Interviewer: The target is 7,8-dihydroneopterin aldolase from a candidate division Zixibacteria bacterium, possibly just one domain of it: MSDDRIRIRQIRVFGHHGVFVDEKTHGQIFEVDVELSVNTRQAGISDALSDTVDYVEVYHIVEHIVSGPSCALMETLAERIAGEIVRVFPVLEAMIRIRKPQVRMPGPVGVIEVEIRRRKA

The starting design is a 91-residue minibinder: GLTLPELKEEAMDLAEEFFDLVDEGDEENDPIIEEVIEMFLELAKDPMAKSDPALVKMAKGIKKNIKDYKEAAKSGGGSKKKKLFKLSRRR

Predicted starting complex, target first:
Amino acid sequence: MSDDRIRIRQIRVFGHHGVFVDEKTHGQIFEVDVELSVNTRQAGISDALSDTVDYVEVYHIVEHIVSGPSCALMETLAERIAGEIVRVFPVLEAMIRIRKPQVRMPGPVGVIEVEIRRRKA
Amino acid sequence: GLTLPELKEEAMDLAEEFFDLVDEGDEENDPIIEEVIEMFLELAKDPMAKSDPALVKMAKGIKKNIKDYKEAAKSGGGSKKKKLFKLSRRR
Repeated sequence: MSDDRIRIRQIRVFGHHGVFVDEKTHGQIFEVDVELSVNTRQAGISDALSDTVDYVEVYHIVEHIVSGPSCALMETLAERIAGEIVRVFPVLEAMIRIRKPQVRMPGPVGVIEVEIRRRKA
Repeated sequence: GLTLPELKEEAMDLAEEFFDLVDEGDEENDPIIEEVIEMFLELAKDPMAKSDPALVKMAKGIKKNIKDYKEAAKSGGGSKKKKLFKLSRRR
């Protein structure tokens, strides 16, 4: 199993996900990290984009899903992103982290984050 | 002019600043908030912004927030009304 990784960190996308009506109607900024478990050896030898995962396309998938139809839970949002990435790309695993930097908590909290990992079926 | 990536970054930075200033709830921020609103709305007029679906959706959402912020300011003319808007936005 390869230990190689491709990471895209701190993708910021405006979306309307959340349980509360204000979240669904007003929206907020979501922050997404993607980490792909993928063997990069062939691309490193061939120097060909076709031999690796194009991280511009990964970015577009994240942007499209997060700016798309609302869901209630960050877990659901992360599942959709991970599912599409493992479906489309020849990766071994996708790790997705989602943050709501602007979420309001009843007390002092630095950050709220959900992280999932999904392997290609 | 800005490239699409630069436009997205600037729009996102302005949106974050808007939310941060509103969340502080300090009336001294009102002139700054209005400047941030003006800058965001100008970016949203850019034809390149109108051609990108994600940016169009962000602009629509931010404009809704701006409208509700301004309505809260009119309704009582004070920070209490802005605090109620702030609580509503975060619930």

Where do they meet?

Designer: The binder's helix 1 lies against the target's strand residues Arg12, Phe14 and Ile29. Its helix 4 also covers Phe14 and reaches the target's Thr25, His26, Glu63 and Ser67. Every structure and effect on binding described here comes from computation, not experiment.

Interviewer: What happens with asparagine in place of the binder's Glu16?

Designer: That helix 1 glutamate packs against the target's Arg12 and Ile29 and forms a salt bridge with Arg12. The design ranks far worse than the start, with no reliable pose. Asparagine's poor fit in helices may contribute, but there are no contacts to explain the result.

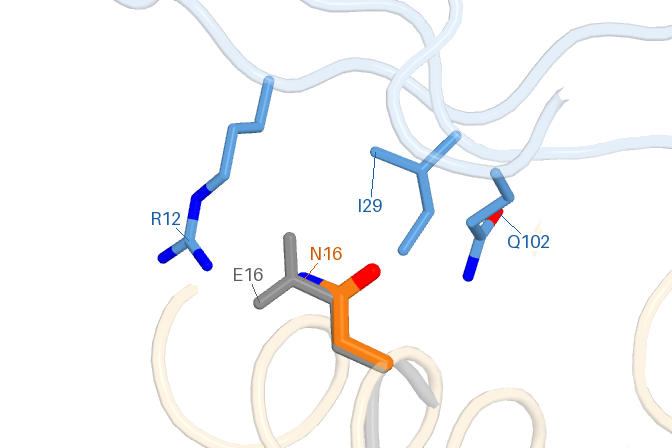
Asparagine in place of Glu16, overlaid on the earlier pose, with the old side chain gray, the new one orange and the target's Arg12, Ile29 and Gln102 blue. Only one of the repeated predictions is pictured each time, with dashes for its possible hydrogen bonds; the text counts only contacts that most of the models share.

Interviewer: And glutamine in place of Gly61, in helix 4?

Designer: The glycine only grazes the target's Phe14, His16 and His26. The predicted effect is negative. Glutamine packs against Phe14 and hydrogen-bonds to His16, but the binder's Lys64 and Asp68 lose interactions with His26. A side chain here may disturb its neighbors' fit.

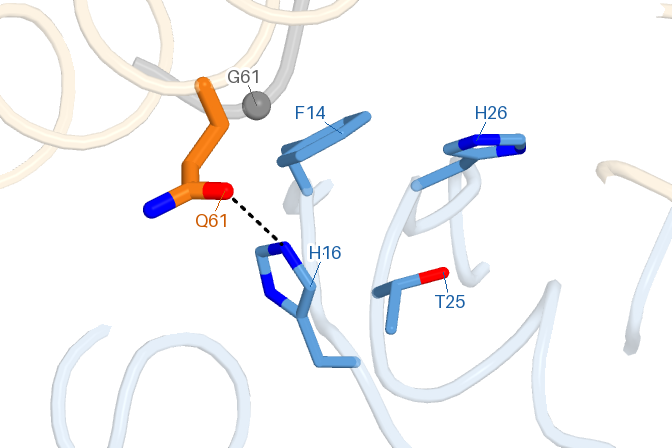
Glutamine in place of Gly61, with the target's Phe14, His16, Thr25 and His26.

Interviewer: What about proline in place of Lys8?

Designer: This helix 1 lysine forms a salt bridge with the target's Glu63. The swap is predicted to destabilize the complex greatly, and no dependable pose emerges. Proline removes the charge and tends to break helices, so either could be responsible.

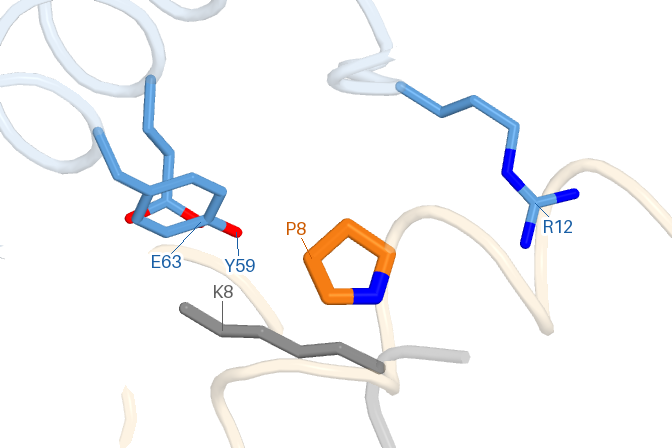
Proline in place of Lys8, overlaid on the earlier pose near the target's Arg12, Tyr59 and Glu63.

Interviewer: Suppose the binder has glutamate in place of Lys8, arginine in place of Glu16 and glycine in place of Lys57.

Designer: Lys8 and Glu16 pair with the target's Glu63 and Arg12, while Lys57, in helix 4, hydrogen-bonds to the backbone of its Ser67. This design ranks worse and sits differently. Glu8 now pairs with Arg12, Arg16 meets the target's Gln102 and the like-charged Arg104, and Gly57 just brushes Phe14. The reversed charges may drive the move, though no swap can be singled out.

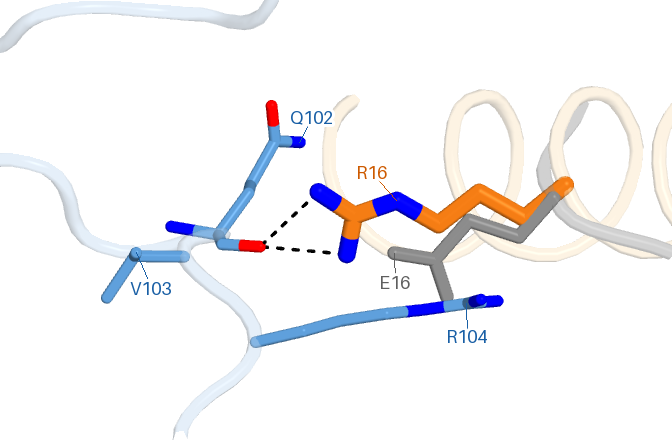
Arginine in place of Glu16, with the old binder overlaid on the new pose by the target's Gln102, Val103 and Arg104.

Interviewer: How about proline in place of Glu16, tyrosine in place of Phe19 and aspartate in place of Leu87?

Designer: Glu16 has its bridge to Arg12, Phe19 in helix 1 rests on the target's Phe14 and Gln102, and the loop residue Leu87 skims its Arg104. The predicted effect is strongly negative, with no trustworthy pose. A mid-helix proline is a plausible cause, but the swaps can't be separated.

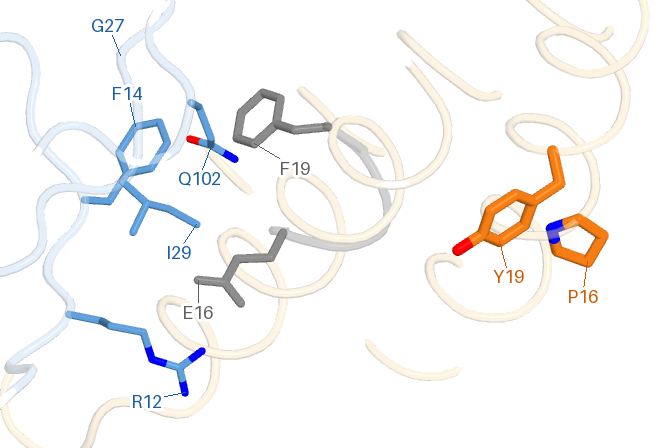
Tyrosine in place of Phe19 and proline in place of Glu16, overlaid on the earlier pose near the target's Arg12, Phe14, Ile29 and Gln102.

Interviewer: And glutamine in place of Arg89?

Designer: That arginine, in the binder's tail, makes only faint contact with the target's Asp22. The design ranks better than the start and becomes the running best. Glutamine has no lasting target contact, and the binder's Asp68 stops packing against His26, so the contacts don't explain the gain.

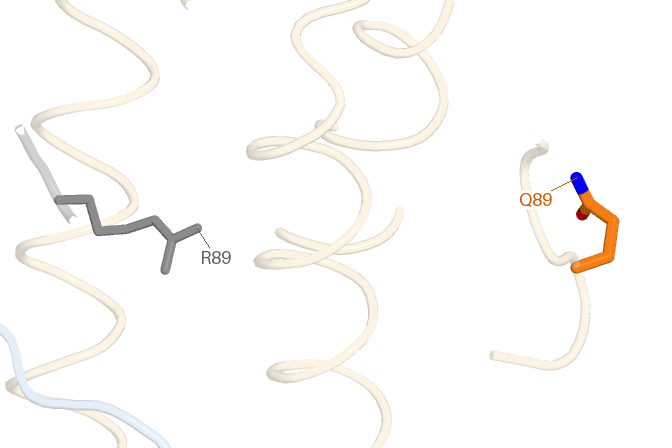
Glutamine in place of Arg89, with the old binder overlaid on the new pose and no target residue near enough to draw.

Interviewer: What if that design takes serine in place of Ala15, serine in place of Gly61 and tyrosine in place of Ile62?

Designer: Ala15, in helix 1, grazes the target's Ile29, Gly61 lies lightly against its Phe14, His16 and His26, and Ile62 packs against Phe14. Together the swaps are predicted to destabilize the complex severely. The pose shifts, and Ser61 hydrogen-bonds to His16 and the His26 backbone. However, Tyr62 holds no steady contact and the binder's Phe19 leaves Phe14. Disrupted packing around that ring may outweigh the new bonds.

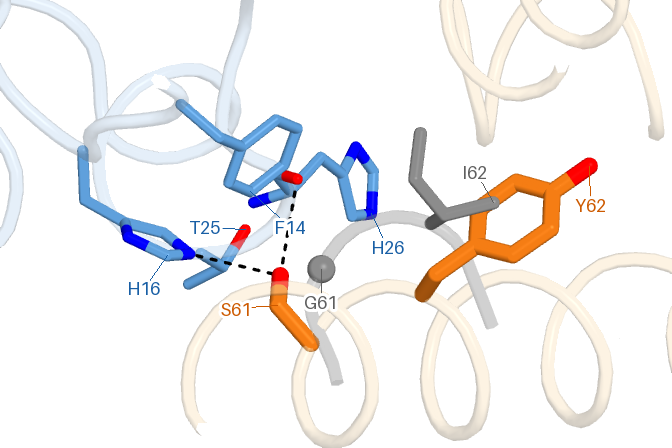
Serine in place of Gly61 and tyrosine in place of Ile62, with the target's Phe14, His16, Thr25 and His26.

Interviewer: What does alanine in place of Lys8 do?

Designer: The lysine still bridges to the target's Glu63. The design ranks far worse than the running best and has no credible pose. Alanine suits helices, so this result and the proline one together suggest that the long, positive side chain itself matters.

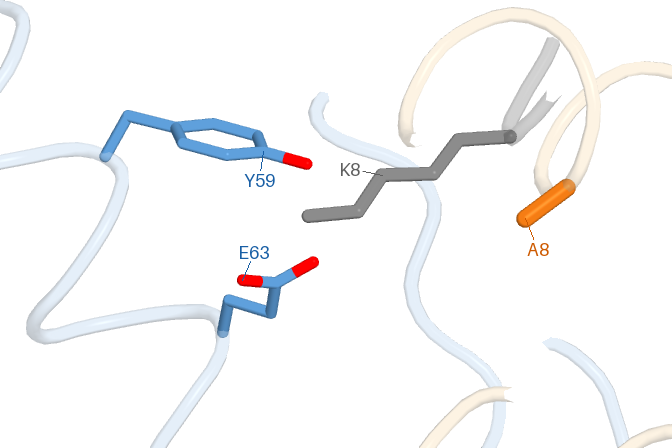
Alanine in place of Lys8, overlaid on the earlier pose near the target's Tyr59 and Glu63.

Interviewer: And threonine in place of Glu16?

Designer: Besides meeting Arg12 and Ile29, the glutamate now lies near the target's like-charged Glu31. The predicted effect is about neutral, so the running best stays. Threonine makes only glancing contact with Arg12, Ile29 and Gln102. The salt bridge seems dispensable, perhaps because repulsion from Glu31 offsets it, and its loss alone is unlikely to explain the asparagine result.

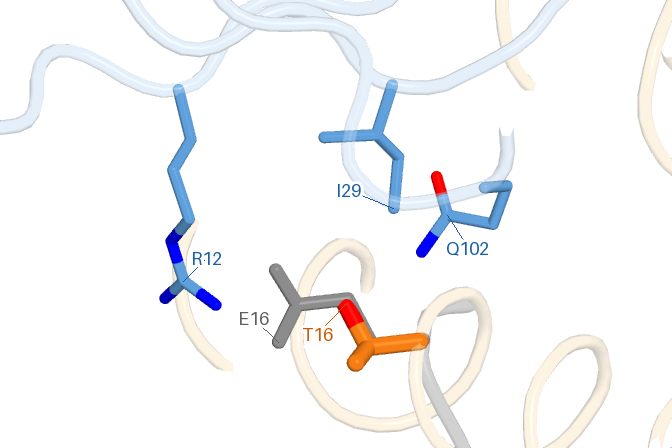
Threonine in place of Glu16, with the target's Arg12, Ile29 and Gln102.

Interviewer: What about threonine in place of Phe19?

Designer: The binder's ring packs against the target's Phe14, Ile29 and Gln102. The predicted effect is large and negative. Threonine hydrogen-bonds to Gln102, but the packing goes and the pose slides. A small polar residue probably cannot cover this hydrophobic patch.

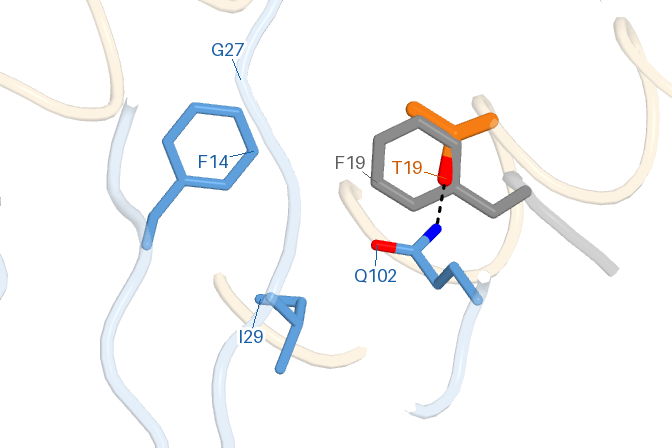
Threonine in place of Phe19, with the target's Phe14, Gly27, Ile29 and Gln102.

Interviewer: And histidine in place of Lys64, in helix 4?

Designer: The lysine hydrogen-bonds to the backbone of the target's Thr25 and leans on His26. The design ranks about the same, and the swap isn't kept. Histidine packs against both residues, which may make up for the lost bond.

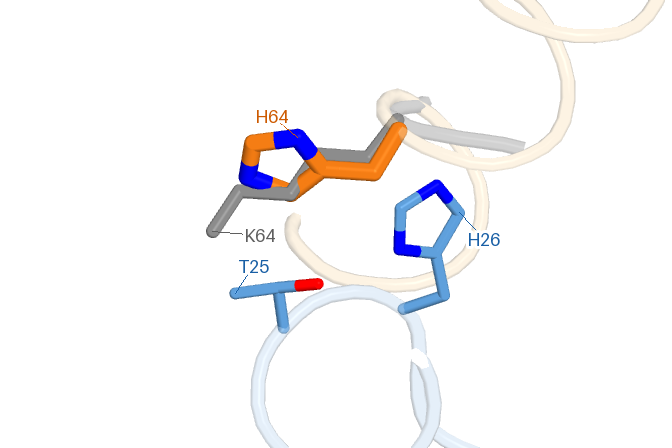
Histidine in place of Lys64, with the target's Thr25 and His26.

Interviewer: How does phenylalanine in place of Glu16 fare?

Designer: Again the glutamate sits against the target's Arg12 and Ile29, near Glu31. The swap is predicted to destabilize the complex. Phenylalanine packs against Arg12, Ile29, Pro101 and Gln102, and its backbone hydrogen-bonds to Gln102. The added contact doesn't help, possibly because a bulky ring suits this partly charged surface poorly.

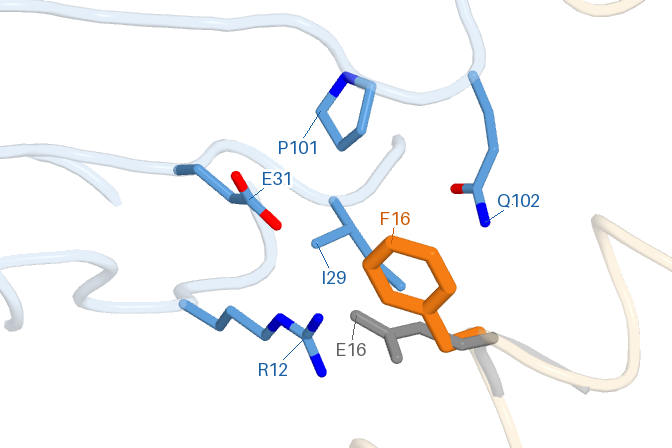
Phenylalanine in place of Glu16, with the target's Arg12, Ile29, Glu31, Pro101 and Gln102.

Interviewer: And histidine in place of Asn65?

Designer: This helix 4 asparagine packs against the target's His26 and hydrogen-bonds to its backbone. The swap is predicted to stabilize the complex and joins Gln89 in the running best. Histidine keeps the packing and bonds to the backbone of the target's Gly27. Its ring may be better shaped to do both jobs.

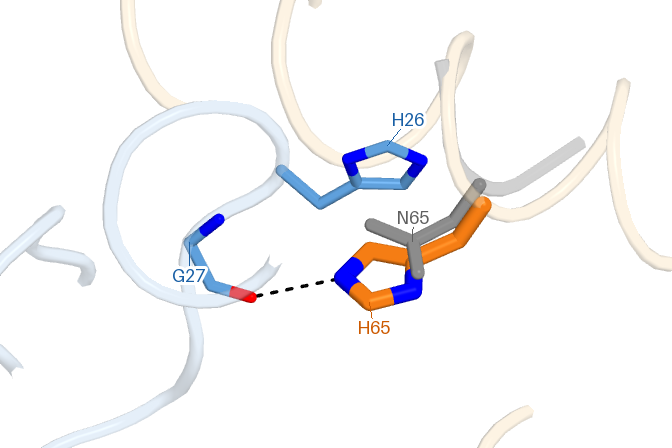
Histidine in place of Asn65, with the target's His26 and Gly27.

Interviewer: What about valine in place of Met58?

Designer: The methionine, in helix 4, packs against the target's Phe14. This design ranks far worse. Valine still touches Phe14, so the contacts alone don't account for the drop. A short, branched side chain may fill the space less well, and it is less suited to a helix.

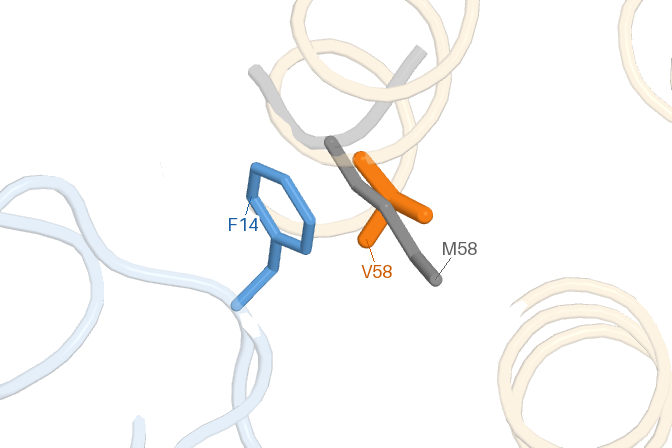
Valine in place of Met58, with the target's Phe14.

Interviewer: Now take arginine in place of Glu10, threonine in place of Glu16 and asparagine in place of Lys57.

Designer: Glu10, in helix 1, has no steady target contact, Glu16 pairs with Arg12, and Lys57 bonds to the Ser67 backbone. The predicted effect is positive, and all three swaps enter the running best. Arg10 makes no lasting contact, and Thr16 only skims Arg12 and Ile29. Asn57 hydrogen-bonds to the target's Phe14 backbone and to His16 while packing against Ser67, and the binder's His65 gains a bond to the His26 backbone. Asparagine's amide suits such a polar edge and may explain the gain, but no design isolates it.

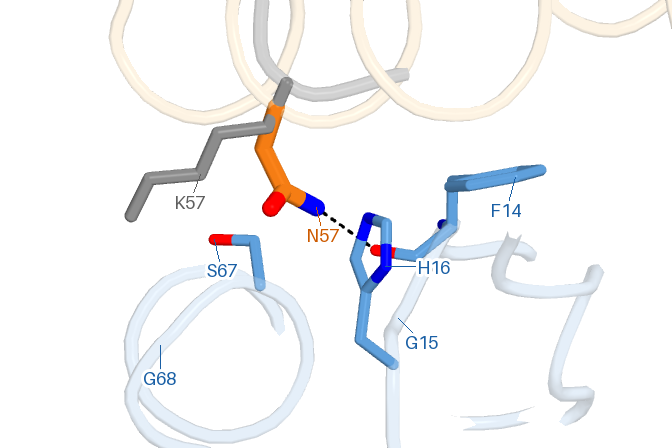
Asparagine in place of Lys57, with the target's Phe14, Gly15, His16 and Ser67.

Interviewer: And glutamate in place of His65?

Designer: The binder's histidine bonds to the backbone at the target's His26 and Gly27 and packs against His26. The design ranks worse. Glutamate keeps the packing but loses the bonds, probably because, unlike histidine or asparagine, its charged side chain cannot donate a hydrogen bond.

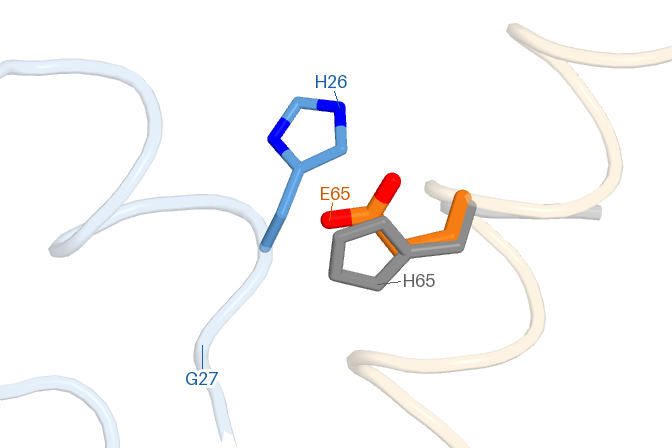
Glutamate in place of His65, with the target's His26 and Gly27.

Interviewer: What about serine in place of Gly61, on its own?

Designer: The glycine still only brushes the target's Phe14, His16 and His26. The swap is predicted to destabilize the complex sharply. Serine packs against Phe14 and bonds to His16, while the side chain of the binder's Asn57 loses its bonds to both. As with glutamine, new contacts seem to come at the neighbors' expense.

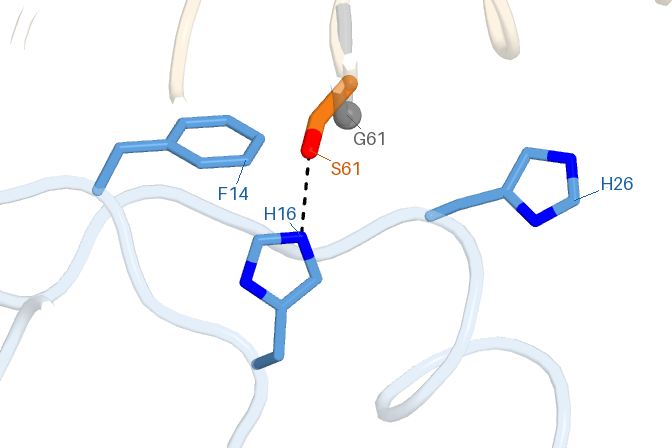
Serine in place of Gly61, with the target's Phe14, His16 and His26.

Interviewer: Which design comes out best overall?

Designer: The one carrying Arg10, Thr16, Asn57, His65 and Gln89. It ranks far better than the start, and its predicted interface is confident: GLTLPELKERAMDLATEFFDLVDEGDEENDPIIEEVIEMFLELAKDPMAKSDPALVNMAKGIKKHIKDYKEAAKSGGGSKKKKLFKLSQRR

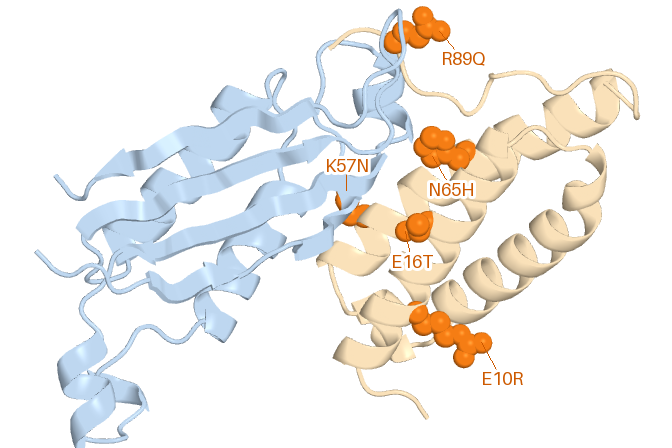
The final complex, with the target pale blue, the binder pale orange and the side chains that differ from the start as orange spheres.

Interviewer: So what does this target want from a binder?

Designer: The predictions favor hydrophobic cover for the target's Phe14 and Ile29, supplied by the binder's aromatic Phe19 and long, flexible Met58, alongside Met12 and Ile62. They favor lysine at binder position 8, facing the target's Glu63, and glycine at 61. At the polar rim, they favor a hydrogen-bond donor at 65, with histidine the best tried, and probably asparagine at 57. Position 64 accepts lysine or histidine, and 16 accepts glutamate or threonine. Glutamine is preferred to arginine at 89, for unclear reasons.

They argue against proline in helix 1, asparagine or phenylalanine at 16, shortening the side chains at 8, 19 or 58, and glutamate at 65. They also disfavor adding a side chain at 61, even one that makes a new hydrogen bond.